The binder, an 84-residue minibinder, covers a surface of the bacterial magnesium chelatase subunit ChlI made of an exposed strand edge, the greasy face of a helix and neighboring loops.

Target: MPAKIFSAAINGLWARPVEVEVDLSPGLHSFNIVGLPDKAVEESKERVSAAIKNSGATPPGRKNKRLTVNLAPADLKKQGPAYDLPIALGYLLASGQTNFDANGKIFVGELALDGSLRPVKGVIAIGLMAKENGFKTVIVPKINTADGSHRRGELKPTFTAP

Starting binder: MDDELFERARELLYDAFGIEIVDEHDDYYVLDVKDLPEIDDLEERLSRNGSSLLSLAKAKPDDPDDIDAILDIVIDYYDEVRAR

Structure prediction before any mutation:
């Protein structure tokens, strides 16, 4: 069954919900992103794969699995690197490497190659959208994190969302 | 860490935007947005809190610290409103 993680498309003071669907099925390895990704979103494949590996989890490409990521709705252009986090979480859920309740939560964040989160802009716009659409909470990356060595391998254990 | 500055930022985040930090992890905050006002009210609250926003922006260190994410939320919104 596909994993579903909600994220946001941000435009100034506005945001719209984006549903990130992640499907992992048998077959030759591939990692495909569909749903009008821009170049920065296409580059998420590389960042997500490296971040997962360096966080101590099994990245895409270590098994004969076809990974498909859909960013819905299809007619909304998705820009920027903030979809890294929901894509990574969706993959970890779909591959059975984590288990948490994503309902009512909005996830945004750029992943560094070492698995640490990088900050995002537009949090107020995301919050307005989240409230209007019945989401309860928004996950917001910190800017100043402790020593990066403490963050290696932390992607899995640090993802608790109420 | 400067607990006084952190608490000022948390208070401003709630007073101006109705956003409450309900959990904190090594890499991220969990924000509750149930008290976020309507967009029209947000612009009014920003106007009322302008001097507090400016004061926090001047207190923000050049180097990142534990409160930078909170301050960036507030400053980012202020910059977007002003940028037009």
């Amino acid at each position: 069954m596909p994993a579903k993680i909600f994220s946001a498309a941000i435009n100034g003071l506005w945001a719209r919900p984006v549903e990130v669907e992640v499907d992992l099925s048998p077959g030759l390895h591939s990692f495909n992103i569909v749903g009008l990704p821009d170049k920065a979103v296409e580059e998420s494949k590389e960042r997500v794969s490296a971040a997962i590996k360096n966080s101590g989890a099994t990245p895409p490409g270590r098994k004969n699995k076809r990974l498909t990521v859909n960013l819905a709705p299809a007619d909304l252009k998705k820009q920027g690197p903030a979809y890294d986090l929901p894509i990574a979480l969706g993959y970890l859920l779909a591959s059975g490497q984590t288990n948490f309740d994503a309902n009512g939560k909005i996830f945004v964040g750029e992943l560094a190659l070492d698995g640490s989160l990088r900050p995002v802009k537009g949090v107020i716009a995301i919050g307005l959208m989240a409230k209007e659409n019945g989401f309860k909470t928004v996950i917001v990356p910190k800017i100043n994190t402790a020593d990066g060595s403490h963050r290696r391998g932390e992607l899995k254990p640090t993802f608790t969302a109420p | 860490m400067d607990d006084e500055l952190f608490e000022r930022a948390r208070e401003l985040l709630y007073d101006a935007f109705g956003i409450e930090i309900v959990d904190e992890h090594d890499d991220y905050y969990v924000l509750d947005v149930k008290d976020l006002p309507e967009i029209d009210d947000l612009e009014e609250r920003l106007s009322r809190n302008g001097s507090s926003l400016l004061s926090l922006a001047k207190a923000k260190p050049d180097d990142p610290d534990d409160i930078d994410a909170i301050l960036d939320i507030v400053i980012d919104y202020y910059d977007e409103v002003r940028a037009r």

Every structure and outcome here is computed, and none comes from an experiment. Each round alters the best design so far, initially the starting binder. Changed residues are the binder's, and the partners they touch are the target's.

In the first round, Phe17 rests on target Ile124, Asp23 has no steady partner, and strand residue Leu31 pairs with Val138 and packs against Val140. How would binding shift with Phe17Leu/Asp23Met/Leu31Phe?

Result: It would probably weaken greatly. No reliable pose emerges, so the cause is unclear, though phenylalanine may crowd the paired strands.

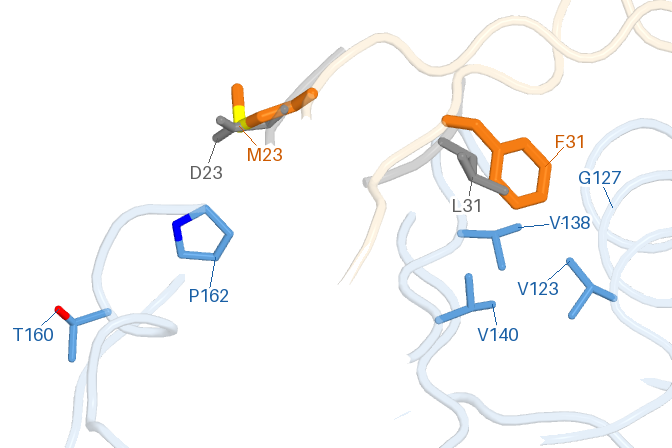
Leu31Phe and Asp23Met with Val123, Val138 and Val140, old side chains in gray, new in orange and target residues in blue. Each close-up shows one of several predicted models, with close polar atoms joined by dashes; the discussion ignores those that don't recur across predictions.

Tyr28 lies against target Leu117, Ile139 and Thr158, Asp32 grazes Lys136 and Thr137, and Tyr77 covers Leu13 and Ile124. With Tyr28Ser/Asp32Trp/Tyr77Met, is binding predicted to drop?

Result: Yes, steeply. The binder cannot be placed with confidence, and no single change can be blamed.

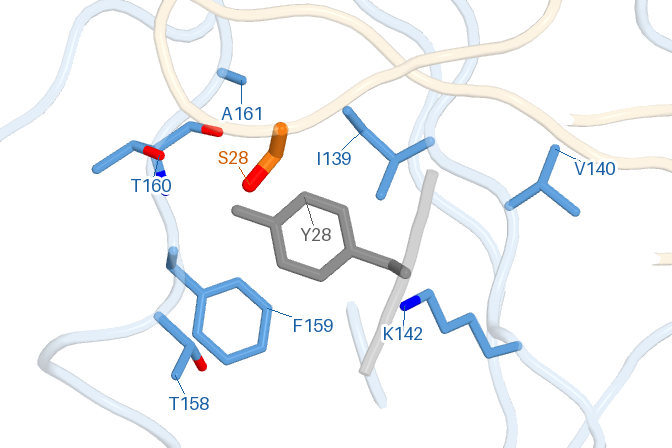
Tyr28Ser, laid onto the starting pose, with Ile139 and Thr158.

Tyr28Ser/Asp65Ser/Ala69Thr shrinks the same tyrosine and replaces Asp65, which brushes target Asn144, and Ala69, which sits against Lys142 and Ile143. Does it retain, exceed or fall short of the predicted binding of the best design so far?

Result: It far exceeds it, and all three changes are kept. Ser28 makes only light contact and Ser65 nothing steady. Thr69 hydrogen-bonds to the Ile143 backbone, plausibly anchoring its helix, though its contribution is not isolated.

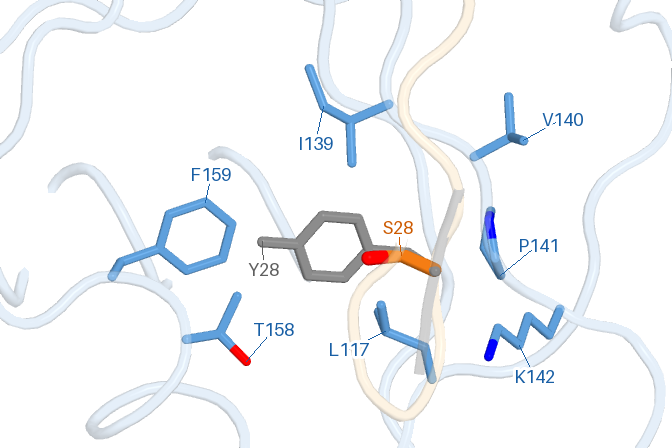
Tyr28Ser with Leu117, Ile139 and Thr158.

Loop residue Lys34 just reaches target Lys131. What would Lys34Glu do to binding?

Result: It would probably strengthen it greatly, and the change stays. Glu34 settles against Lys136, while binder His25 gains a hydrogen bond to the Ala161 backbone. A negative charge likely suits this lysine-rich patch better than a positive one.

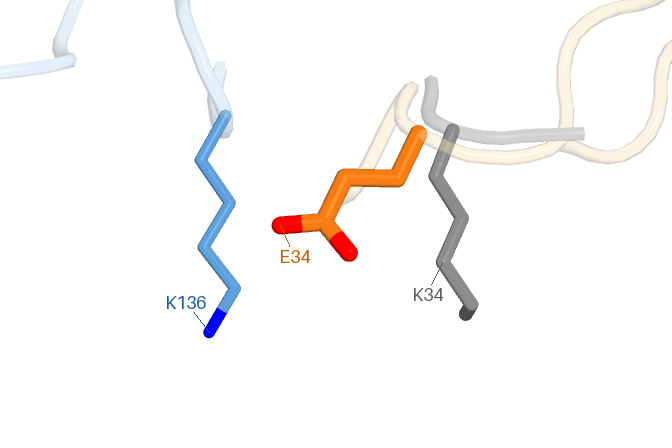
Lys34Glu with Lys136.

Asp27 hydrogen-bonds to target Leu117, Lys142 and Thr158, Ser28 now bonds to Thr158, and Ile73 packs against Val123 and Ile124. Is binding expected to drop with Asp27Gly/Ser28Trp/Ile73Leu?

Result: Yes, sharply, with no dependable pose. Removing two polar side chains may undo the network around Thr158.

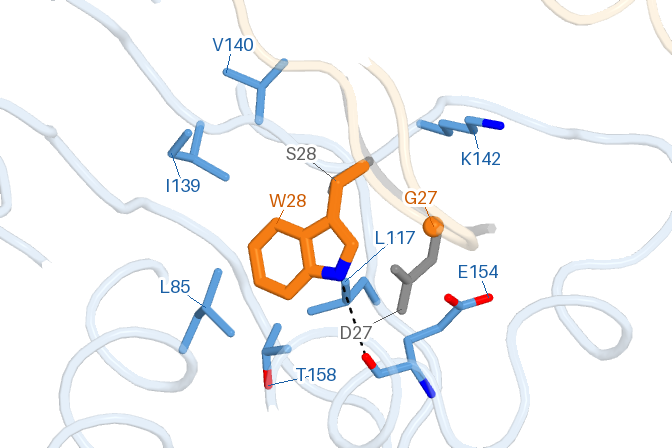
Ser28Trp and Asp27Gly with Leu117, Lys142 and Thr158.

Ile19 skims target Ile124, and Glu80 leans on Gly12 and Leu13. Does Ile19Leu/Glu80Gln retain, exceed or fall short of the current predicted binding?

Result: It roughly retains it and is not adopted. Leu19 stays marginal and Gln80 still meets Leu13, suggesting that position 80 needs no charge.

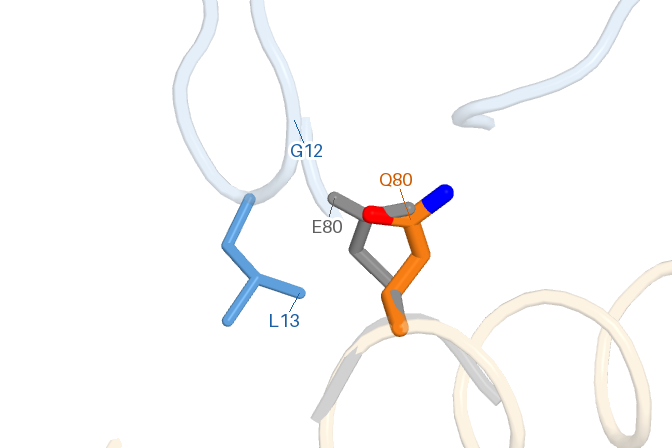
Glu80Gln with Gly12 and Leu13.

Val30 touches target Thr137, and helix residue Leu42 touches Leu128. How would binding respond to Val30Ile/Leu42Pro?

Result: It would likely weaken considerably. Ile30 adds contact with Ile139, but Pro42 meets Leu13 instead of Leu128. Proline, lacking a backbone hydrogen-bond donor, may distort the helix.

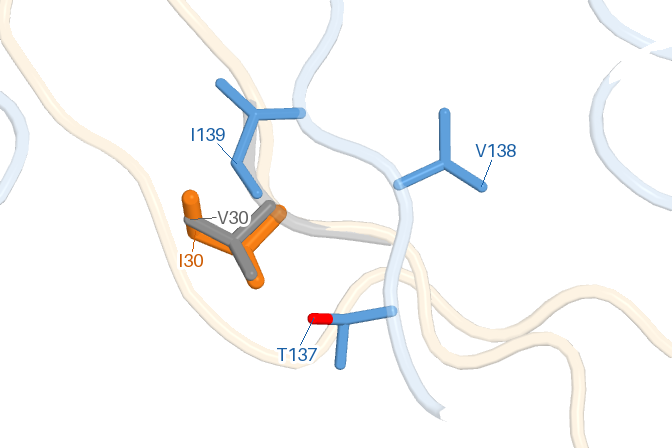
Val30Ile with Thr137 and Ile139.

His25 nestles among target Pro157, Thr158 and Ala161, while Leu36 lies on Gly127 and Leu128. Is His25Trp/Leu36Phe predicted to lower binding?

Result: Yes, by a wide margin, and the docking becomes uncertain. Either larger ring could be too bulky for its site.

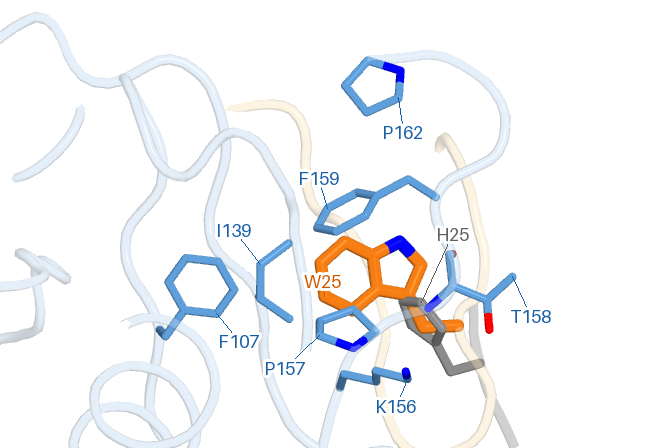
His25Trp with Pro157, Thr158 and Pro162.

Glu24 forms salt bridges with target Lys142 and Arg152, and Pro37 grazes Leu128 and Lys131. Does Glu24Met/Pro37Lys match, exceed or fall short of the best design so far in predicted binding?

Result: It falls far short. Met24 finds no steady partner, and Lys37 only brushes Leu128. Losing the salt bridges is a likely cost.

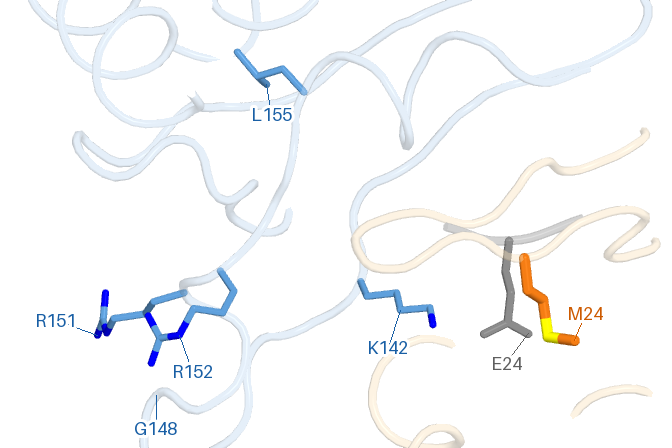
Glu24Met with Lys142, Arg151 and Arg152.

Val33 packs against target Gly127 and Val138 and pairs with the Lys136 backbone, while Ser65 lightly touches Asn144 and Asp147. How would binding shift with Val33Gly/Ser65Phe?

Result: It would probably weaken severely, leaving no trustworthy pose. Glycine may empty a hydrophobic niche and loosen the loop, though Phe65 could also contribute.

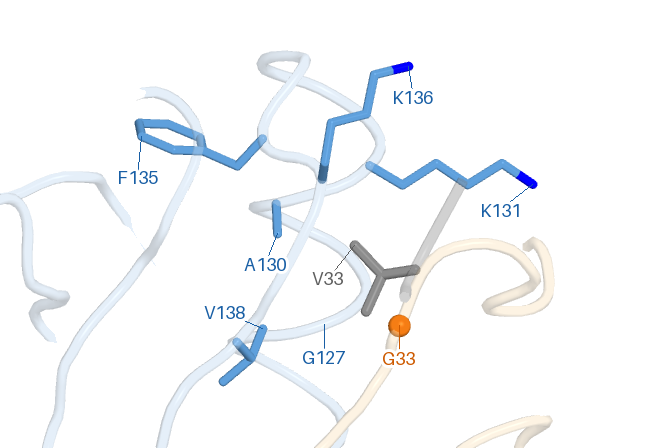
Val33Gly with Gly127, Lys136 and Val138.

Leu36 rests on target Gly127 and Leu128 and bonds through its backbone to Lys131, while Glu80 meets Gly12 and Leu13. Is binding predicted to drop with Leu36Met/Glu80Ala?

Result: No, it is predicted to rise, and both changes carry forward. Met36 keeps the same partners and Ala80 stays on Leu13. Flexible methionine may fit the helix face better, or alanine may suit its greasy neighbor; the contacts do not settle it.

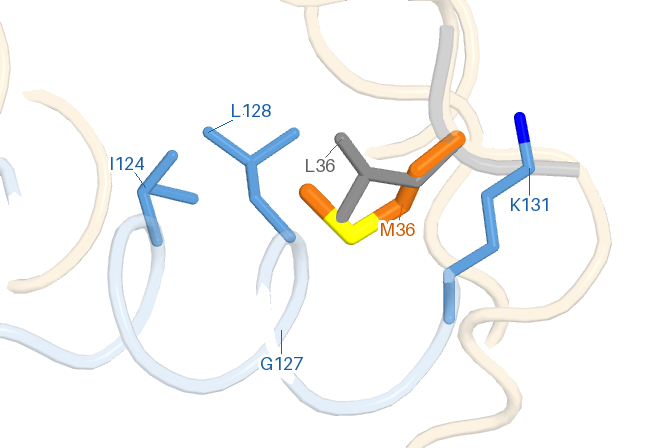
Leu36Met with Gly127, Leu128 and Lys131.

Asp68 hydrogen-bonds to target Asn144, and Tyr77 spans Leu13 and Ile124. Does Asp68Gly/Tyr77Phe retain, exceed or fall short of the current predicted binding?

Result: It falls well short. Phe77 keeps both partners, but Gly68 loses the hydrogen bond and may destabilize its helix.

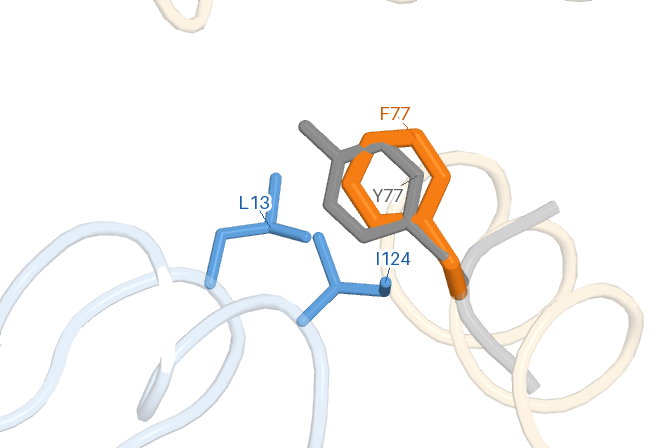
Tyr77Phe with Leu13 and Ile124.

Ser28 hydrogen-bonds to target Thr158. What would restoring tyrosine with Ser28Tyr do to binding?

Result: It would probably change little, so serine stays. Tyr28 trades the hydrogen bond for packing on Leu117 and Ile139. This hints that the earlier gain from Tyr28Ser/Asp65Ser/Ala69Thr owed more to the other two changes.

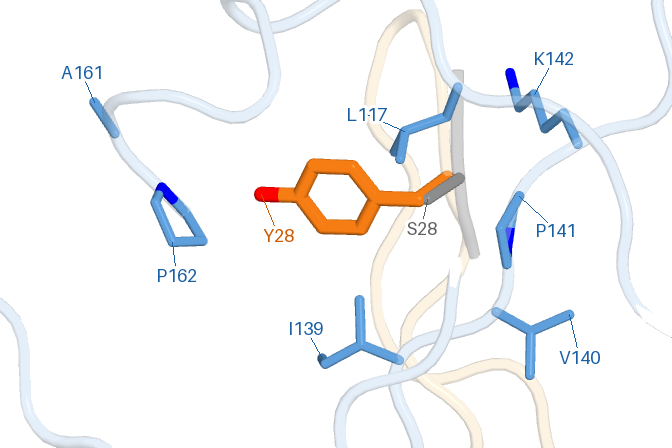
Ser28Tyr with Leu117 and Ile139.

Asp76 touches target Lys121 and hydrogen-bonds to the Gly122 backbone, while the terminal Arg84 lies on Leu13. Is binding expected to drop with Asp76Trp/Arg84Ser?

Result: Yes, it is predicted to drop. Trp76 packs against Leu13, Lys121 and Gly122 without the hydrogen bond, and Ser84 hardly reaches Leu13. The added bulk apparently does not repay those losses.

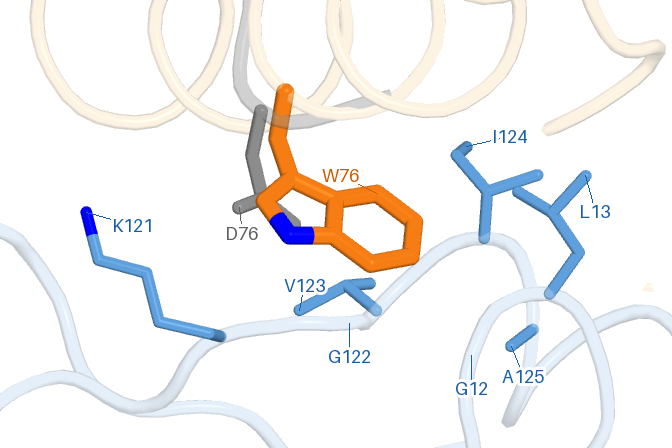
Asp76Trp with Leu13, Lys121 and Gly122.

Asp27 bonds to target Leu117, Lys142 and Thr158, Asp32 skims Lys136 and Thr137, and Asp68 bonds to Asn144. Does Asp27Glu/Asp32Glu/Asp68Val keep, exceed or fall short of the current predicted binding?

Result: It falls far below. Glu27 gains a salt bridge with Arg151 but lets go of Thr158, Glu32 remains peripheral, and Val68 swaps its hydrogen bond for packing on Ile143 and Thr145. The short aspartates at 27 and 68 may be better placed for hydrogen bonding.

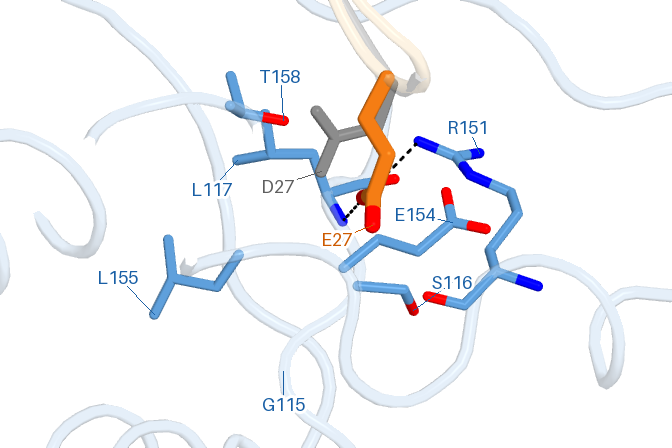
Asp27Glu with Leu117, Arg151 and Thr158.

Asp26 lies against target Leu155 and pairs with the Lys156 backbone, while Asp66 has no steady partner. How would binding shift with Asp26Ala/Asp66Ala?

Result: It would likely weaken a great deal. Ala26 touches Glu154 and loses both earlier contacts, and Ala66 remains unpartnered. Asp26 may shape its turn, and removing two acids may reduce attraction to nearby basic residues.

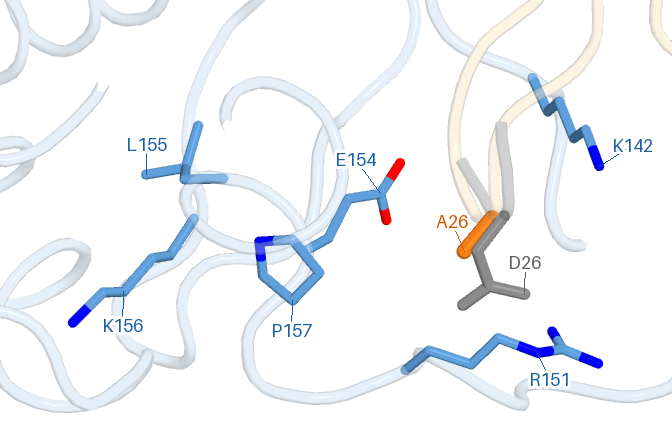
Asp26Ala with Glu154, Leu155 and Lys156.

Tyr29 pairs with target Val140 and packs against Lys142, and Tyr77 covers Leu13 and Ile124. Is Tyr29Phe/Tyr77Phe predicted to reduce binding?

Result: Yes, a drop is predicted. Both rings keep their partners, so their own contacts do not explain it, although binder Glu24 and His25 lose some packing.

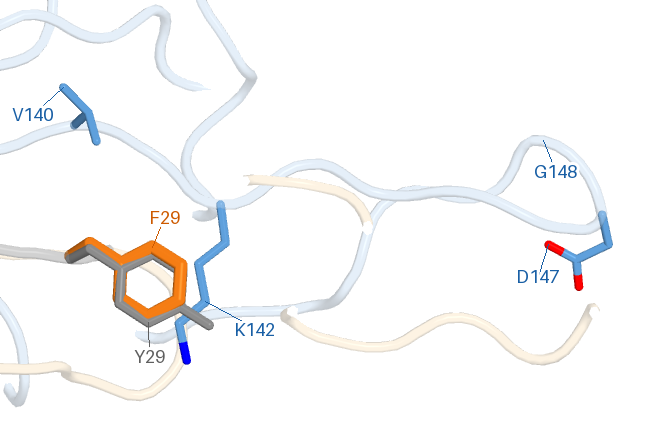
Tyr29Phe with Val140 and Lys142.

The best design overall carries Tyr28Ser/Lys34Glu/Leu36Met/Asp65Ser/Ala69Thr/Glu80Ala. Its interface is confidently modelled, and its predicted binding is far stronger than at the start.

Final binder: MDDELFERARELLYDAFGIEIVDEHDDSYVLDVEDMPEIDDLEERLSRNGSSLLSLAKAKPDDPSDIDTILDIVIDYYDAVRAR

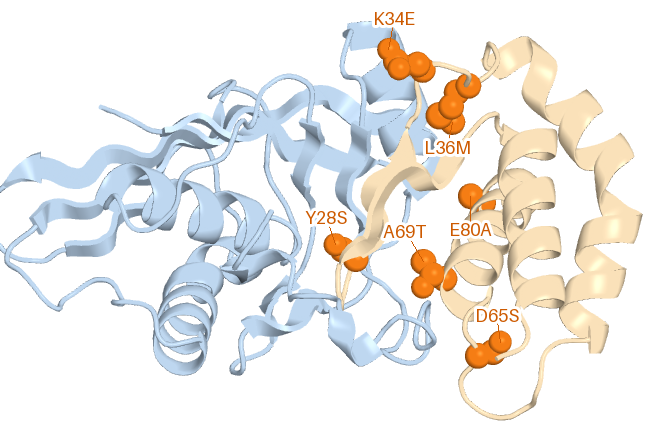
The final complex, target pale blue and binder pale orange, with side chains that differ from the start as orange spheres.

What does this target want? The predictions favor a binder strand that pairs Tyr29 and Leu31 with target Val140 and Val138. Hydrophobic side chains at binder positions 17, 33, 36, 42, 73 and 77 cover the target helix from Val123 to Leu128 and nearby Leu13. Around them, the predictions favor acids at 24 and 34 facing basic target residues, histidine at 25, aspartates at 26, 27, 68 and 76, and threonine at 69, mostly making hydrogen bonds. Position 28 accepts serine or tyrosine, and position 80 tolerates a neutral residue.

Designs fare worse in prediction when they lose those polar anchors, put glycine or proline at contact sites, add large rings at 25, 31, 36 or 76, or replace Tyr77. Those changes all came in combinations, so each individual warning is an inference.